The target is a GIY-YIG domain-containing protein from bacteria.

Target sequence: MSIKLPYYVYFLQSIKHGSFYIGVTNNIERRIKEHNRGQSKSTVTKRPWELKKIEKFSSIEEAYQRERWLKRQKSRIIIEKIIEDKNNIGE

Starting binder, a nanobody numbered straight along its chain: QVQLVESGGGLVRTGGSLRLSCAASGSTLSGYFVKWYRQAPGLQREWIATIFSSGVITYASSVEGRFTGSRENEETVYLYLNNLEPEDTAVYYCEVIDLDTVRYYWGQGTQVTVSS

Predicted complex (target, then binder):
């Protein structure tokens, strides 16, 4: 039995443009640092980025599935509702 | 459960400085991401900075160069406010994110008032 690293779907918002970026990573801190240092072509022009929310998954497949679903919605309203729904993991 | 307390606010004159603190009651903040934000009456919440567990920090453009975040020990995260202006008057809040449980915790805030 191996120790599995969790995977995260993360939500960023551009401070100067207000647009959202959604990604998948197993290391939130490193990935956000990369975005804000201009090391990702898709996010370099709208820096700085604020981390708004994360969602945790036990597998990369589940995380990518979530990411694809979110991107298919093409809906700012859905993204905003998810971001505002803090502690939506069971109590 | 994590209980957060912000402290260090107060009344200061334009050009002054303050140090805000964010601490968990009876616990440490090592391993948490800490966000600072502020809210003036009648305005929307404004993000100021995110301090990651390693101490790496991302700032909003409006405060970069004047405000500095710091993780100086495992128990407390700081926000140093320098060259304060009346427009910085607000209640300042910290919010922490636990990556293991994906839970968010926030405090009641600390008032910063900047007079001319």
């Amino acid at each position: 039995m191996s120790i599995k690293l969790p995977y995260y779907v993360y939500f960023l918002q551009s401070i100067k443009h207000g647009s959202f970026y959604i990604g998948v990573t197993n290391n939130i801190e490193r990935r956000i640092k990369e975005h804000n240092r201009g090391q990702s072509k898709s996010t370099v022009t709208k820096r700085p980025w604020e981390l708004k929310k994360i969602e945790k998954f036990s597998s990369i497949e589940e995380a990518y599935q979530r990411e694809r679903w979110l991107k298919r919605q093409k809906s700012r309203i859905i993204i905003e509702k998810i971001i505002e729904d803090k502690n939506n993991i069971g109590e | 459960q994590v209980q957060l307390v912000e402290s260090g606010g107060g009344l200061v004159r334009t050009g002054g400085s303050l140090r805000l603190s964010c601490a968990a009651s009876g616990s440490t903040l090592s391993g948490y991401f800490v966000k600072w934000y502020r809210q003036a009456p009648g305005l929307q919440r404004e993000w100021i900075a995110t301090i990651f567990s390693s101490g790496v920090i991302t700032y909003a453009s409006s405060v970069e160069g004047r405000f500095t975040g710091s993780r100086e020990n495992e128990e407390t995260v700081y926000l140093y406010l320098n060259n304060l202006e009346p427009e910085d008057t607000a209640v300042y809040y910290c919010e922490v994110i636990d990556l293991d449980t994906v839970r968010y915790y926030w405090g009641q805030g600390t008032q910063v008032t900047v007079s001319s």

Every structure, contact and binding effect described here is computed; none has been measured.

The first round makes three substitutions: Phe52→Leu and Ser53→Ile in the second binding loop (CDR2), and Leu99→Pro in the third (CDR3). In the starting design, Phe52 packs against the target's Glu29 and Ile32, Ser53 hydrogen-bonds to Glu29, and Leu99 packs against Ile54. Swapping in all three is predicted to leave the nanobody a plainly stronger binder of the target. Leu52 keeps both of the old neighbors and adds the target's Lys33, Ile53 reaches Glu29 through its backbone, and Pro99 trades Ile54 for a backbone hydrogen bond to Tyr8. The broader contact of Leu52 may help, but nothing here separates the three. All of them carry forward in the new current lead.

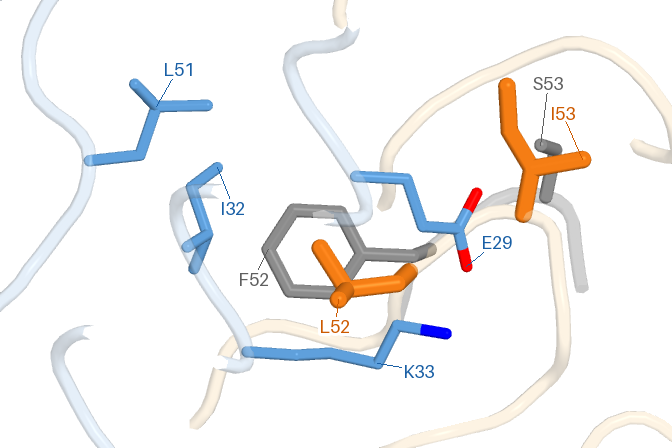
Close-up of Phe52→Leu and Ser53→Ile, with the old side chains gray, the new ones orange, and the target's Glu29, Ile32, Lys33 and Leu51 blue. Dashes in these pictures mark polar contacts in a single prediction; some don't hold up in repeat predictions, and the text doesn't count them.

The next round turns to the end of CDR3, with Tyr104→Phe and Tyr105→Asn. In the current lead, Tyr104 packs against the target's Lys53, Lys86 and Asn87, its side chain hydrogen-bonds to the backbone of Ile54, and its own backbone bonds to Asn87. Tyr105 has no steady contact. Here is the takeaway for the pair: predicted binding deteriorates sharply. Phe104 only grazes Asn87, Asn105 still touches nothing steadily, and the whole nanobody shifts on the target. Phenylalanine lacks tyrosine's hydroxyl, so it cannot replace the side-chain hydrogen bond, which probably matters here. Neither substitution is kept.

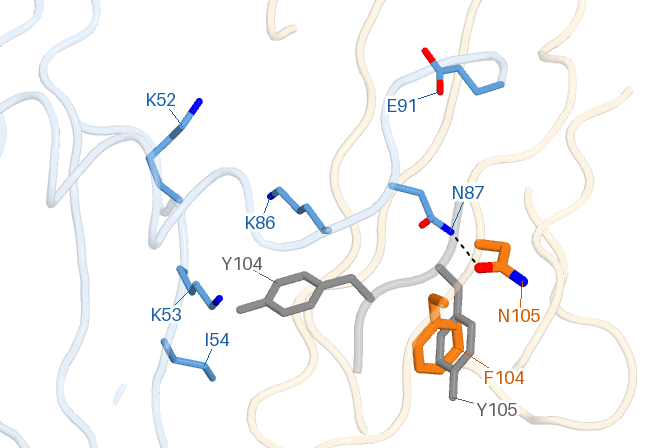
Close-up of Tyr104→Phe and Tyr105→Asn beside the target's Lys52, Lys53, Ile54, Lys86, Asn87 and Glu91.

Three substitutions follow: Ile53→His and Ser54→Trp in CDR2, and Arg103→Lys in CDR3. Ile53 holds the target's Glu29 by a backbone hydrogen bond, Ser54 bonds to the same residue through both backbone and side chain, and Arg103 makes only slight contact with Asn87. The consequence of the trio for complex formation is a large predicted loss. His53 and Trp54 are left with only faint contact to Glu29, while Lys103 brushes Asn88 and Glu91. Tryptophan is far bulkier than serine and may not allow the same close approach, though the blame cannot be divided among the three. The current lead stays as it was.

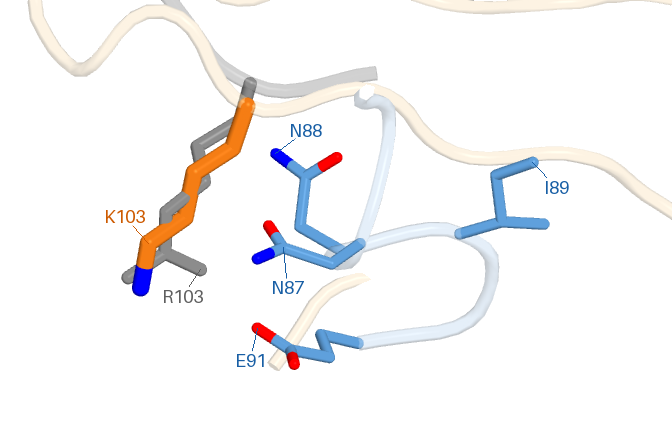
Close-up of Arg103→Lys near the target's Asn87, Asn88, Ile89 and Glu91.

Another set of three comes next: Leu52→Glu and Gly55→Ser in CDR2, with Arg103→Lys again in CDR3. Leu52 packs on the target's Glu29, Ile32 and Lys33; Gly55 has no steady contact, and Arg103 touches Asn87 lightly. The nanobody is altered by these substitutions, and its predicted grip on the target is greatly loosened. The model finds no dependable placement for the variant, so its new contacts cannot be read. One possible reason is that Glu52 puts a negative charge near the target's own Glu29, although Lys33 is also close by. The three are dropped together.

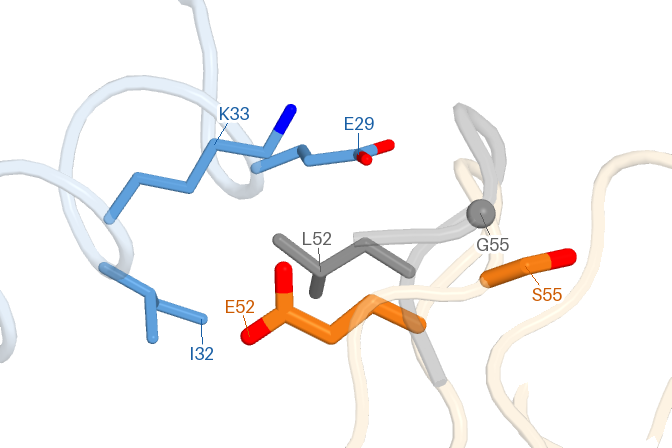
Close-up of Leu52→Glu and Gly55→Ser facing the target's Glu29, Ile32 and Lys33.

Thr58→Val and Tyr59→Phe change two neighbors at the end of CDR2. Thr58 packs on the target's Asn36 and hydrogen-bonds to it; Tyr59 lightly touches Pro48. Status of the pair: predicted affinity is plainly improved over the current lead. Val58 keeps the packing on Asn36 but not the hydrogen bond, and Phe59 still only grazes Pro48. Elsewhere, the nanobody's Phe33 regains its packing on the target's Leu51. The direct contacts at the two changed positions do not explain the gain, and the pair is not tested separately. Both substitutions carry forward.

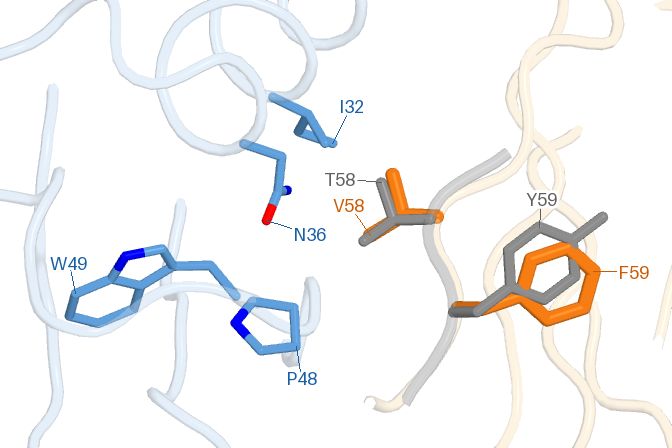
Close-up of Thr58→Val and Tyr59→Phe with the target's Ile32, Asn36, Pro48 and Trp49.

Back in CDR3, the following round combines Arg103→Asn with Tyr104→Asp. Arg103 has slight contact with the target's Asn87, while Tyr104 packs on Lys53, Lys86 and Asn87 and forms hydrogen bonds with Ile54 and Asn87. In the presence of both substitutions, predicted binding to the target appears greatly diminished. Asn103 has no steady partner, Asp104 merely brushes Lys86, and Pro99 loses its backbone bond to the target's Tyr8. Aspartate carries a charge that could suit the nearby lysines, but it lacks tyrosine's broad aromatic surface, which is probably the greater loss. The current lead is unchanged.

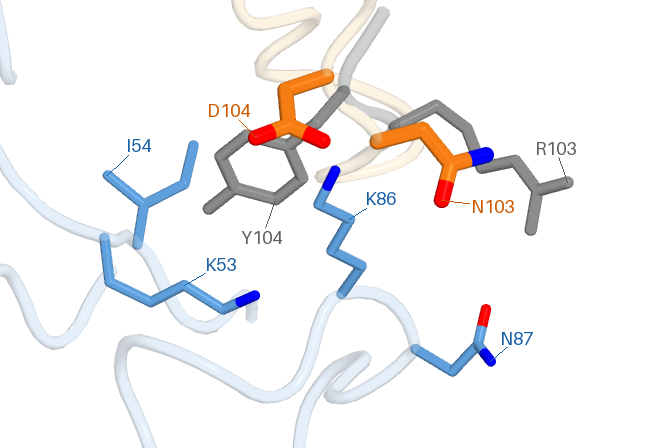
Close-up of Arg103→Asn and Tyr104→Asp beside the target's Lys53, Ile54, Lys86 and Asn87.

The next round pairs Tyr32→Lys in the first binding loop (CDR1) with Val56→Asp in CDR2. Tyr32 has no steady contact, and Val56 packs on the target's Lys33. Swapping in the two is predicted to leave the nanobody a plainly stronger binder of the target. Lys32 still touches nothing steadily. Asp56 keeps the packing on Lys33 and adds salt bridges to Lys33 and Arg37, at the price of sitting near the like-charged Glu29. Opposite charges attract, so Asp56 is the likelier contributor, but the pair is never split. Both substitutions join the current lead.

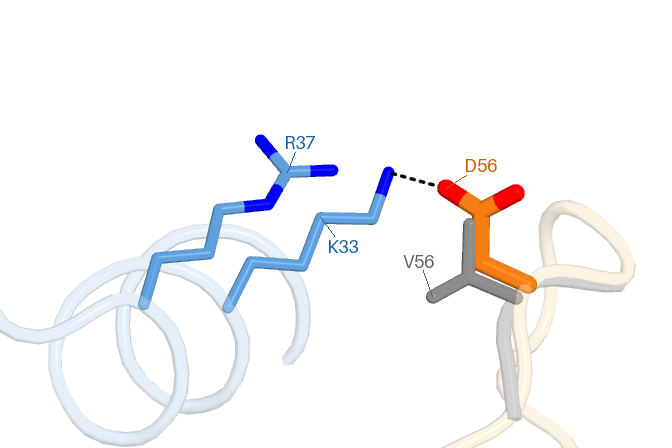
Close-up of Val56→Asp with the target's Lys33 and Arg37.

Leu52→His in CDR2 is now joined by Arg103→Tyr in CDR3. Leu52 packs on the target's Glu29, Ile32 and Lys33, and Arg103 now packs on Asn87. Here is the takeaway for this pair: predicted binding deteriorates by a large margin. His52 keeps Glu29 and Ile32 but loses Lys33, while Tyr103 barely reaches Asn87. Val58 also loses its packing on Asn36, and Tyr104 its backbone hydrogen bond to Asn87. Histidine is more polar than leucine and probably suits the contact with Ile32 less well, though Tyr103 may share the cost. Neither is retained.

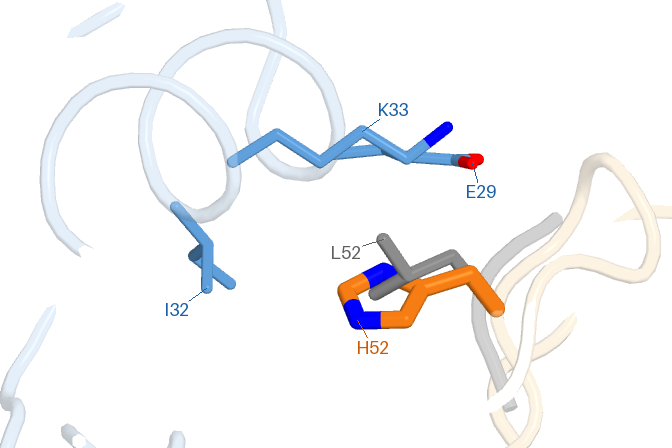
Close-up of Leu52→His against the target's Glu29, Ile32 and Lys33.

Leu52→Val and Pro99→Glu are tried together. Leu52 has the same three target neighbors as before; Pro99 packs on the target's Tyr8 and hydrogen-bonds to it through its backbone. The consequence of the pair for complex formation is a large predicted loss. No trustworthy placement emerges, so neither new residue can be assigned contacts. Valine is smaller than leucine and glutamate adds a charge where proline had none; either could plausibly hurt, and the round cannot tell which does. The current lead remains in place.

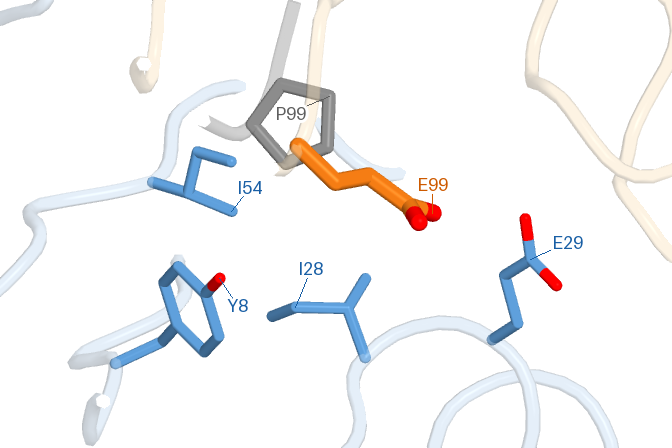
Close-up of Pro99→Glu near the target's Tyr8, Ile28, Glu29 and Ile54.

Asp56→Asn and Asp100→Glu form the following round. Asp56 packs on the target's Lys33, forms salt bridges with Lys33 and Arg37, and lies near Glu29. Asp100, in CDR3, offers a backbone hydrogen bond to Lys56. The nanobody is altered by both substitutions, yet its predicted grip on the target is kept about as it was. Asn56 still packs on Lys33 but forms no salt bridge, and Glu100 keeps the backbone bond to Lys56. Losing the charge at position 56 also removes the repulsion from Glu29, which may offset the missing salt bridges. With no clear advantage, the pair is not carried forward.

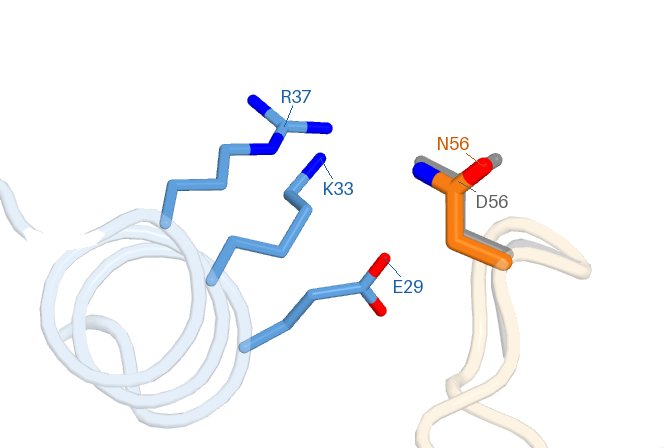
Close-up of Asp56→Asn with the target's Glu29, Lys33 and Arg37.

Two CDR2 positions change in the next round: Leu52→Phe, which restores the starting residue, and Asp56→Thr. Leu52 packs on the target's Glu29, Ile32 and Lys33; Asp56 packs on Lys33 and bridges to Lys33 and Arg37. Status of the pair: predicted affinity is plainly diminished versus the current lead. Phe52 keeps Glu29 and Ile32 but not Lys33, and Thr56 holds Lys33 by packing and a hydrogen bond, leaving Arg37 without a partner there. Val58 also loses its packing on Asn36. The reduced contact by Phe52 may contribute, but the two substitutions are not separated. Both are set aside.

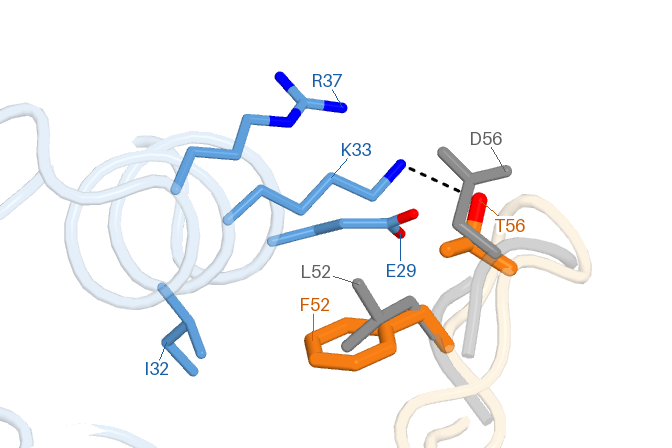
Close-up of Leu52→Phe and Asp56→Thr with the target's Glu29, Ile32, Lys33 and Arg37.

In CDR3, Val102→Trp is combined with Tyr105→Ile. Val102 packs on the target's Ile54 and Lys56; Tyr105 has no steady contact. In the presence of these substitutions, predicted binding to the target appears greatly diminished. Trp102 packs on Lys53 and Glu55 instead, and Ile105 remains without a partner. Asp100 gains a salt bridge with Lys56, but Pro99 loses its backbone bond to Tyr8, and Tyr104 loses both its backbone bond to Asn87 and its packing there. Tryptophan is much larger than valine and probably disturbs its neighbors in the loop. The current lead keeps Val102 and Tyr105.

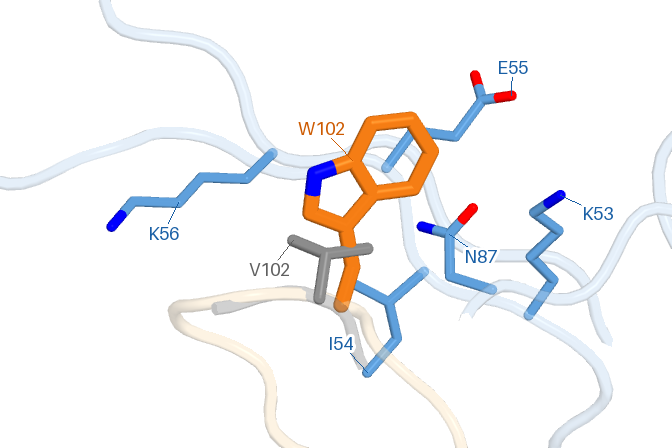
Close-up of Val102→Trp with the target's Lys53, Ile54, Glu55, Lys56 and Asn87.

Phe33→Tyr in CDR1 and Ile97→Val in CDR3 are both modest changes in size. Phe33 packs on the target's Ile28, Glu29 and Leu51, and Ile97 on Leu51 and Ile54. Swapping in the pair is predicted to leave the nanobody a far weaker binder of the target. Tyr33 adds a side-chain hydrogen bond to the backbone of Glu29 but loses Leu51, while Val97 scarcely meets Ile54. Pro99 also stops packing on Tyr8. Less nonpolar contact around Leu51 and Ile54 is a likely reason, with the share of each substitution unknown. Neither is adopted.

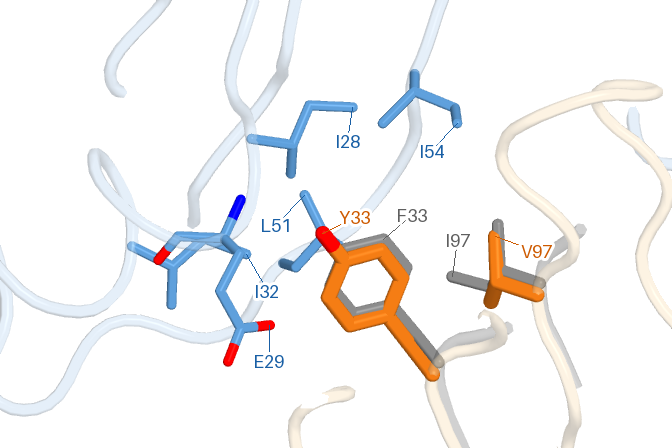
Close-up of Phe33→Tyr and Ile97→Val with the target's Ile28, Glu29, Ile32, Leu51 and Ile54.

Leu52→Tyr and Pro99→Gly make up the next round. Leu52 packs on the target's Glu29, Ile32 and Lys33; Pro99 packs on Tyr8 and bonds to it through its backbone. Here is the takeaway for the two: predicted binding deteriorates by a large margin. Tyr52 loses Ile32, and Gly99 has only faint contact with Tyr8, Ile54 and Lys56. Trp106 gains packing on Lys86, but Asp56 loses its bridge to Arg37, Val58 its packing on Asn36, and Ile97 its packing on Leu51. Glycine has no side chain to pack with, a probable part of the cost. The current lead stands.

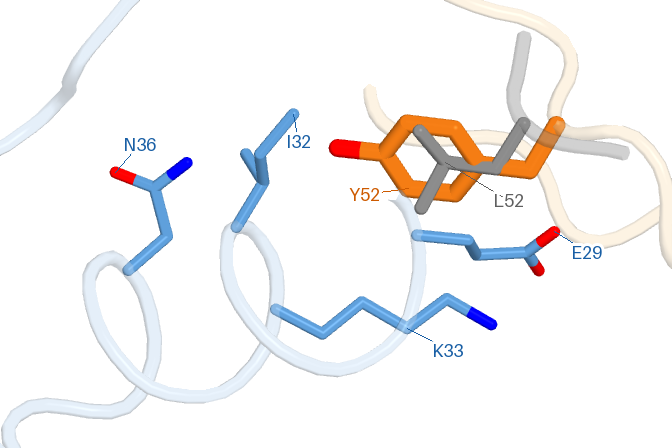
Close-up of Leu52→Tyr with the target's Glu29, Ile32, Lys33 and Asn36.

Phe33→Gln now accompanies Pro99→Trp. Phe33 packs on the target's Ile28, Glu29 and Leu51; Pro99 packs on and backbone-bonds to Tyr8. The consequence of the pair for complex formation is a large predicted loss. Trp99 keeps both contacts with Tyr8 and adds packing on Ile28, Glu29 and Ile54. Gln33 turns to Glu50 and Leu51, with a side-chain hydrogen bond to the backbone of Leu51. The nanobody shifts, however: Lys35 loses its own bond to Leu51, Tyr37 its bond to Glu50, and Trp47 its packing on Ile15. The bulk of tryptophan may force the shift, though polar Gln33 could also be responsible. Both are rejected.

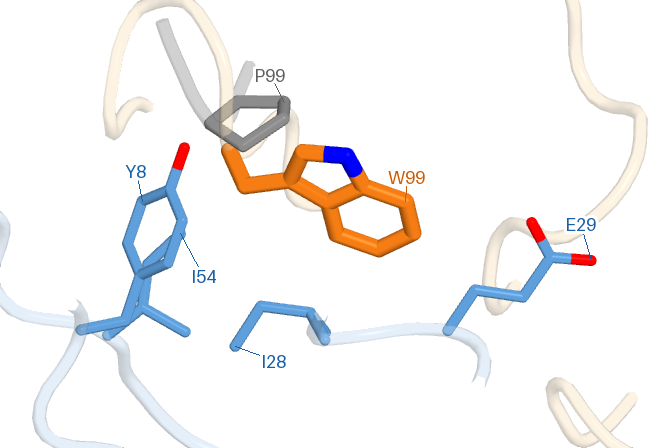
Close-up of Pro99→Trp with the target's Tyr8, Ile28, Glu29 and Ile54.

Three substitutions come together here: Ile53→Pro and Phe59→Tyr in CDR2, and Arg103→Ser in CDR3. Ile53 hydrogen-bonds to the target's Glu29 through its backbone, Phe59 grazes Pro48, and Arg103 packs on Asn87. The nanobody is altered by all three, and its predicted grip on the target is kept about as it was. Pro53 packs on Glu29 without the hydrogen bond, Tyr59 still touches Pro48 lightly, and Ser103 has no steady partner. Tyr104 loses its backbone bond to Asn87, while Phe33 gains packing on Ile32. Small gains and losses may cancel, but the contacts cannot settle that. The current lead is retained without these changes.

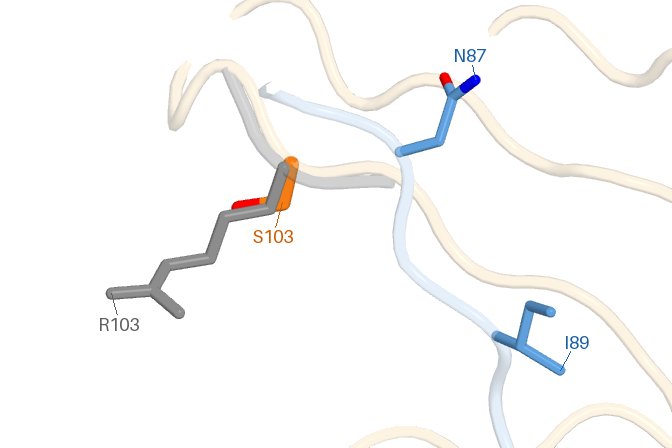
Close-up of Arg103→Ser near the target's Asn87 and Ile89.

Asp100→Phe and Tyr104→Asp both fall in CDR3. Asp100 contributes a backbone hydrogen bond to the target's Lys56; Tyr104 packs on Lys53, Lys86 and Asn87 and bonds to Ile54 and Asn87. Status of the pair: predicted affinity is greatly diminished versus the current lead. The model gives no reliable placement, so the replacement contacts remain unknown. Asp104 again lacks the aromatic surface of tyrosine, a likely handicap, but Phe100 may add to the damage. Neither goes forward.

The following round makes Leu52→Phe and Asp56→Ser in CDR2, and Pro99→Ile in CDR3. Leu52 packs on the target's Glu29, Ile32 and Lys33, Asp56 bridges to Lys33 and Arg37, and Pro99 packs on and bonds to Tyr8. In the presence of the three substitutions, predicted binding to the target appears plainly diminished. Phe52 keeps all three neighbors, Ser56 hydrogen-bonds to Lys33, and Ile99 keeps the backbone bond to Tyr8 while packing on Ile28 and Ile54. Ile97, however, loses Ile54. Serine cannot supply the charge of aspartate, but the earlier result with Asn56 makes that a weak explanation, and the contacts give no clear one. The current lead is unchanged.

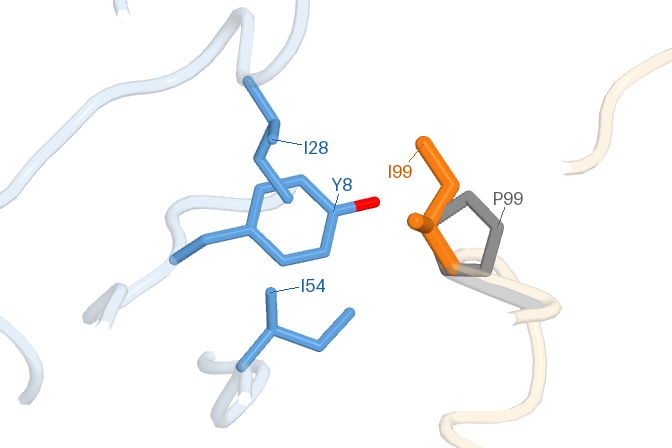
Close-up of Pro99→Ile with the target's Tyr8, Ile28 and Ile54.

Lys35→Tyr, at the end of CDR1, is paired with Val58→Leu in CDR2. Lys35 packs on the target's Glu50, forms a salt bridge with it, and hydrogen-bonds through its side chain to the backbone of Leu51. Val58 packs on Asn36. Swapping in the two is predicted to leave the nanobody a far weaker binder of the target. No dependable placement is found, so the new contacts are unknown. Tyrosine has no positive charge with which to answer Glu50, a likely reason for much of the loss, although Leu58 is not cleared. Both are discarded.

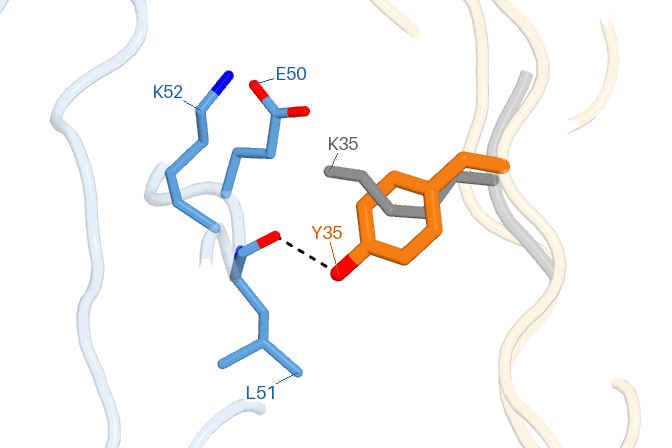
Close-up of Lys35→Tyr with the target's Glu50, Leu51 and Lys52.

The overall best is therefore the lead established when Tyr32→Lys and Val56→Asp were added. It also carries Phe52→Leu, Ser53→Ile, Thr58→Val, Tyr59→Phe and Leu99→Pro, and it is predicted to bind far better than the starting design.

Best design: QVQLVESGGGLVRTGGSLRLSCAASGSTLSGKFVKWYRQAPGLQREWIATILISGDIVFASSVEGRFTGSRENEETVYLYLNNLEPEDTAVYYCEVIDPDTVRYYWGQGTQVTVSS

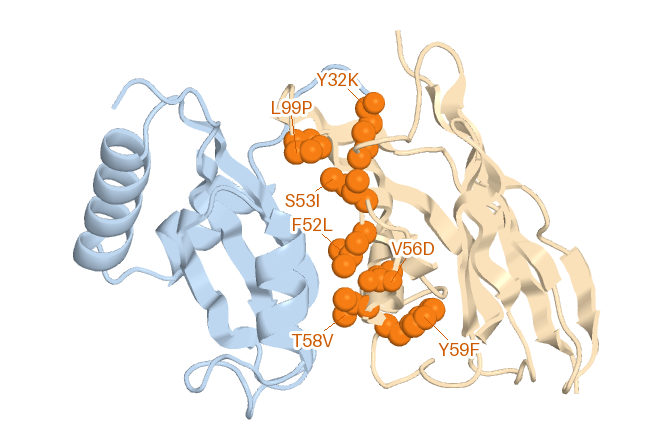
The whole final complex, with the target pale blue, the nanobody pale orange, and the side chains that differ from the start shown as orange spheres.

What this target wants from a binder, as far as the predictions go, is a nonpolar center flanked by well-placed polar and charged contacts. Position 104 favors tyrosine, which combines aromatic packing beside Lys53, Lys86 and Asn87 with a hydrogen bond to Ile54. Phenylalanine and aspartate there both accompany large predicted losses, though always alongside another change. Phenylalanine at 33 and isoleucine at 97 suit the nonpolar surface around Leu51 and Ile54; the polar replacements at 33 and the smaller valine at 97 appear only in much weaker combinations. Valine at 102 is likewise favored over bulky tryptophan, with the same caution.

Position 52 favors leucine against Glu29, Ile32 and Lys33. Every replacement tried in its place comes with a predicted loss, smaller with phenylalanine than with valine, histidine, tyrosine or glutamate, but none is tested alone. Proline at 99 is favored beside Tyr8; glycine, glutamate and tryptophan accompany large losses, and isoleucine a plain one.

Charge deserves care. A lysine at 35 answers Glu50, and replacing it is costly in the one combination tried. Aspartate at 56 can pair with Lys33 and Arg37, yet asparagine does about as well in its single test, so the salt bridges look helpful rather than essential. At 100, the backbone contact with Lys56 survives a change to glutamate, while phenylalanine belongs to a failed pair.

Small residues seem safest at 54, where serine holds Glu29 and tryptophan accompanies a large loss. Valine at 58 is favored over threonine, within a pair. Positions 53, 59 and 103 look more forgiving, since proline, tyrosine and serine there together leave predicted binding about level. The predictions advise against bulky or charged newcomers in the packed center, and against trading away Tyr104 or Lys35 without testing each change alone.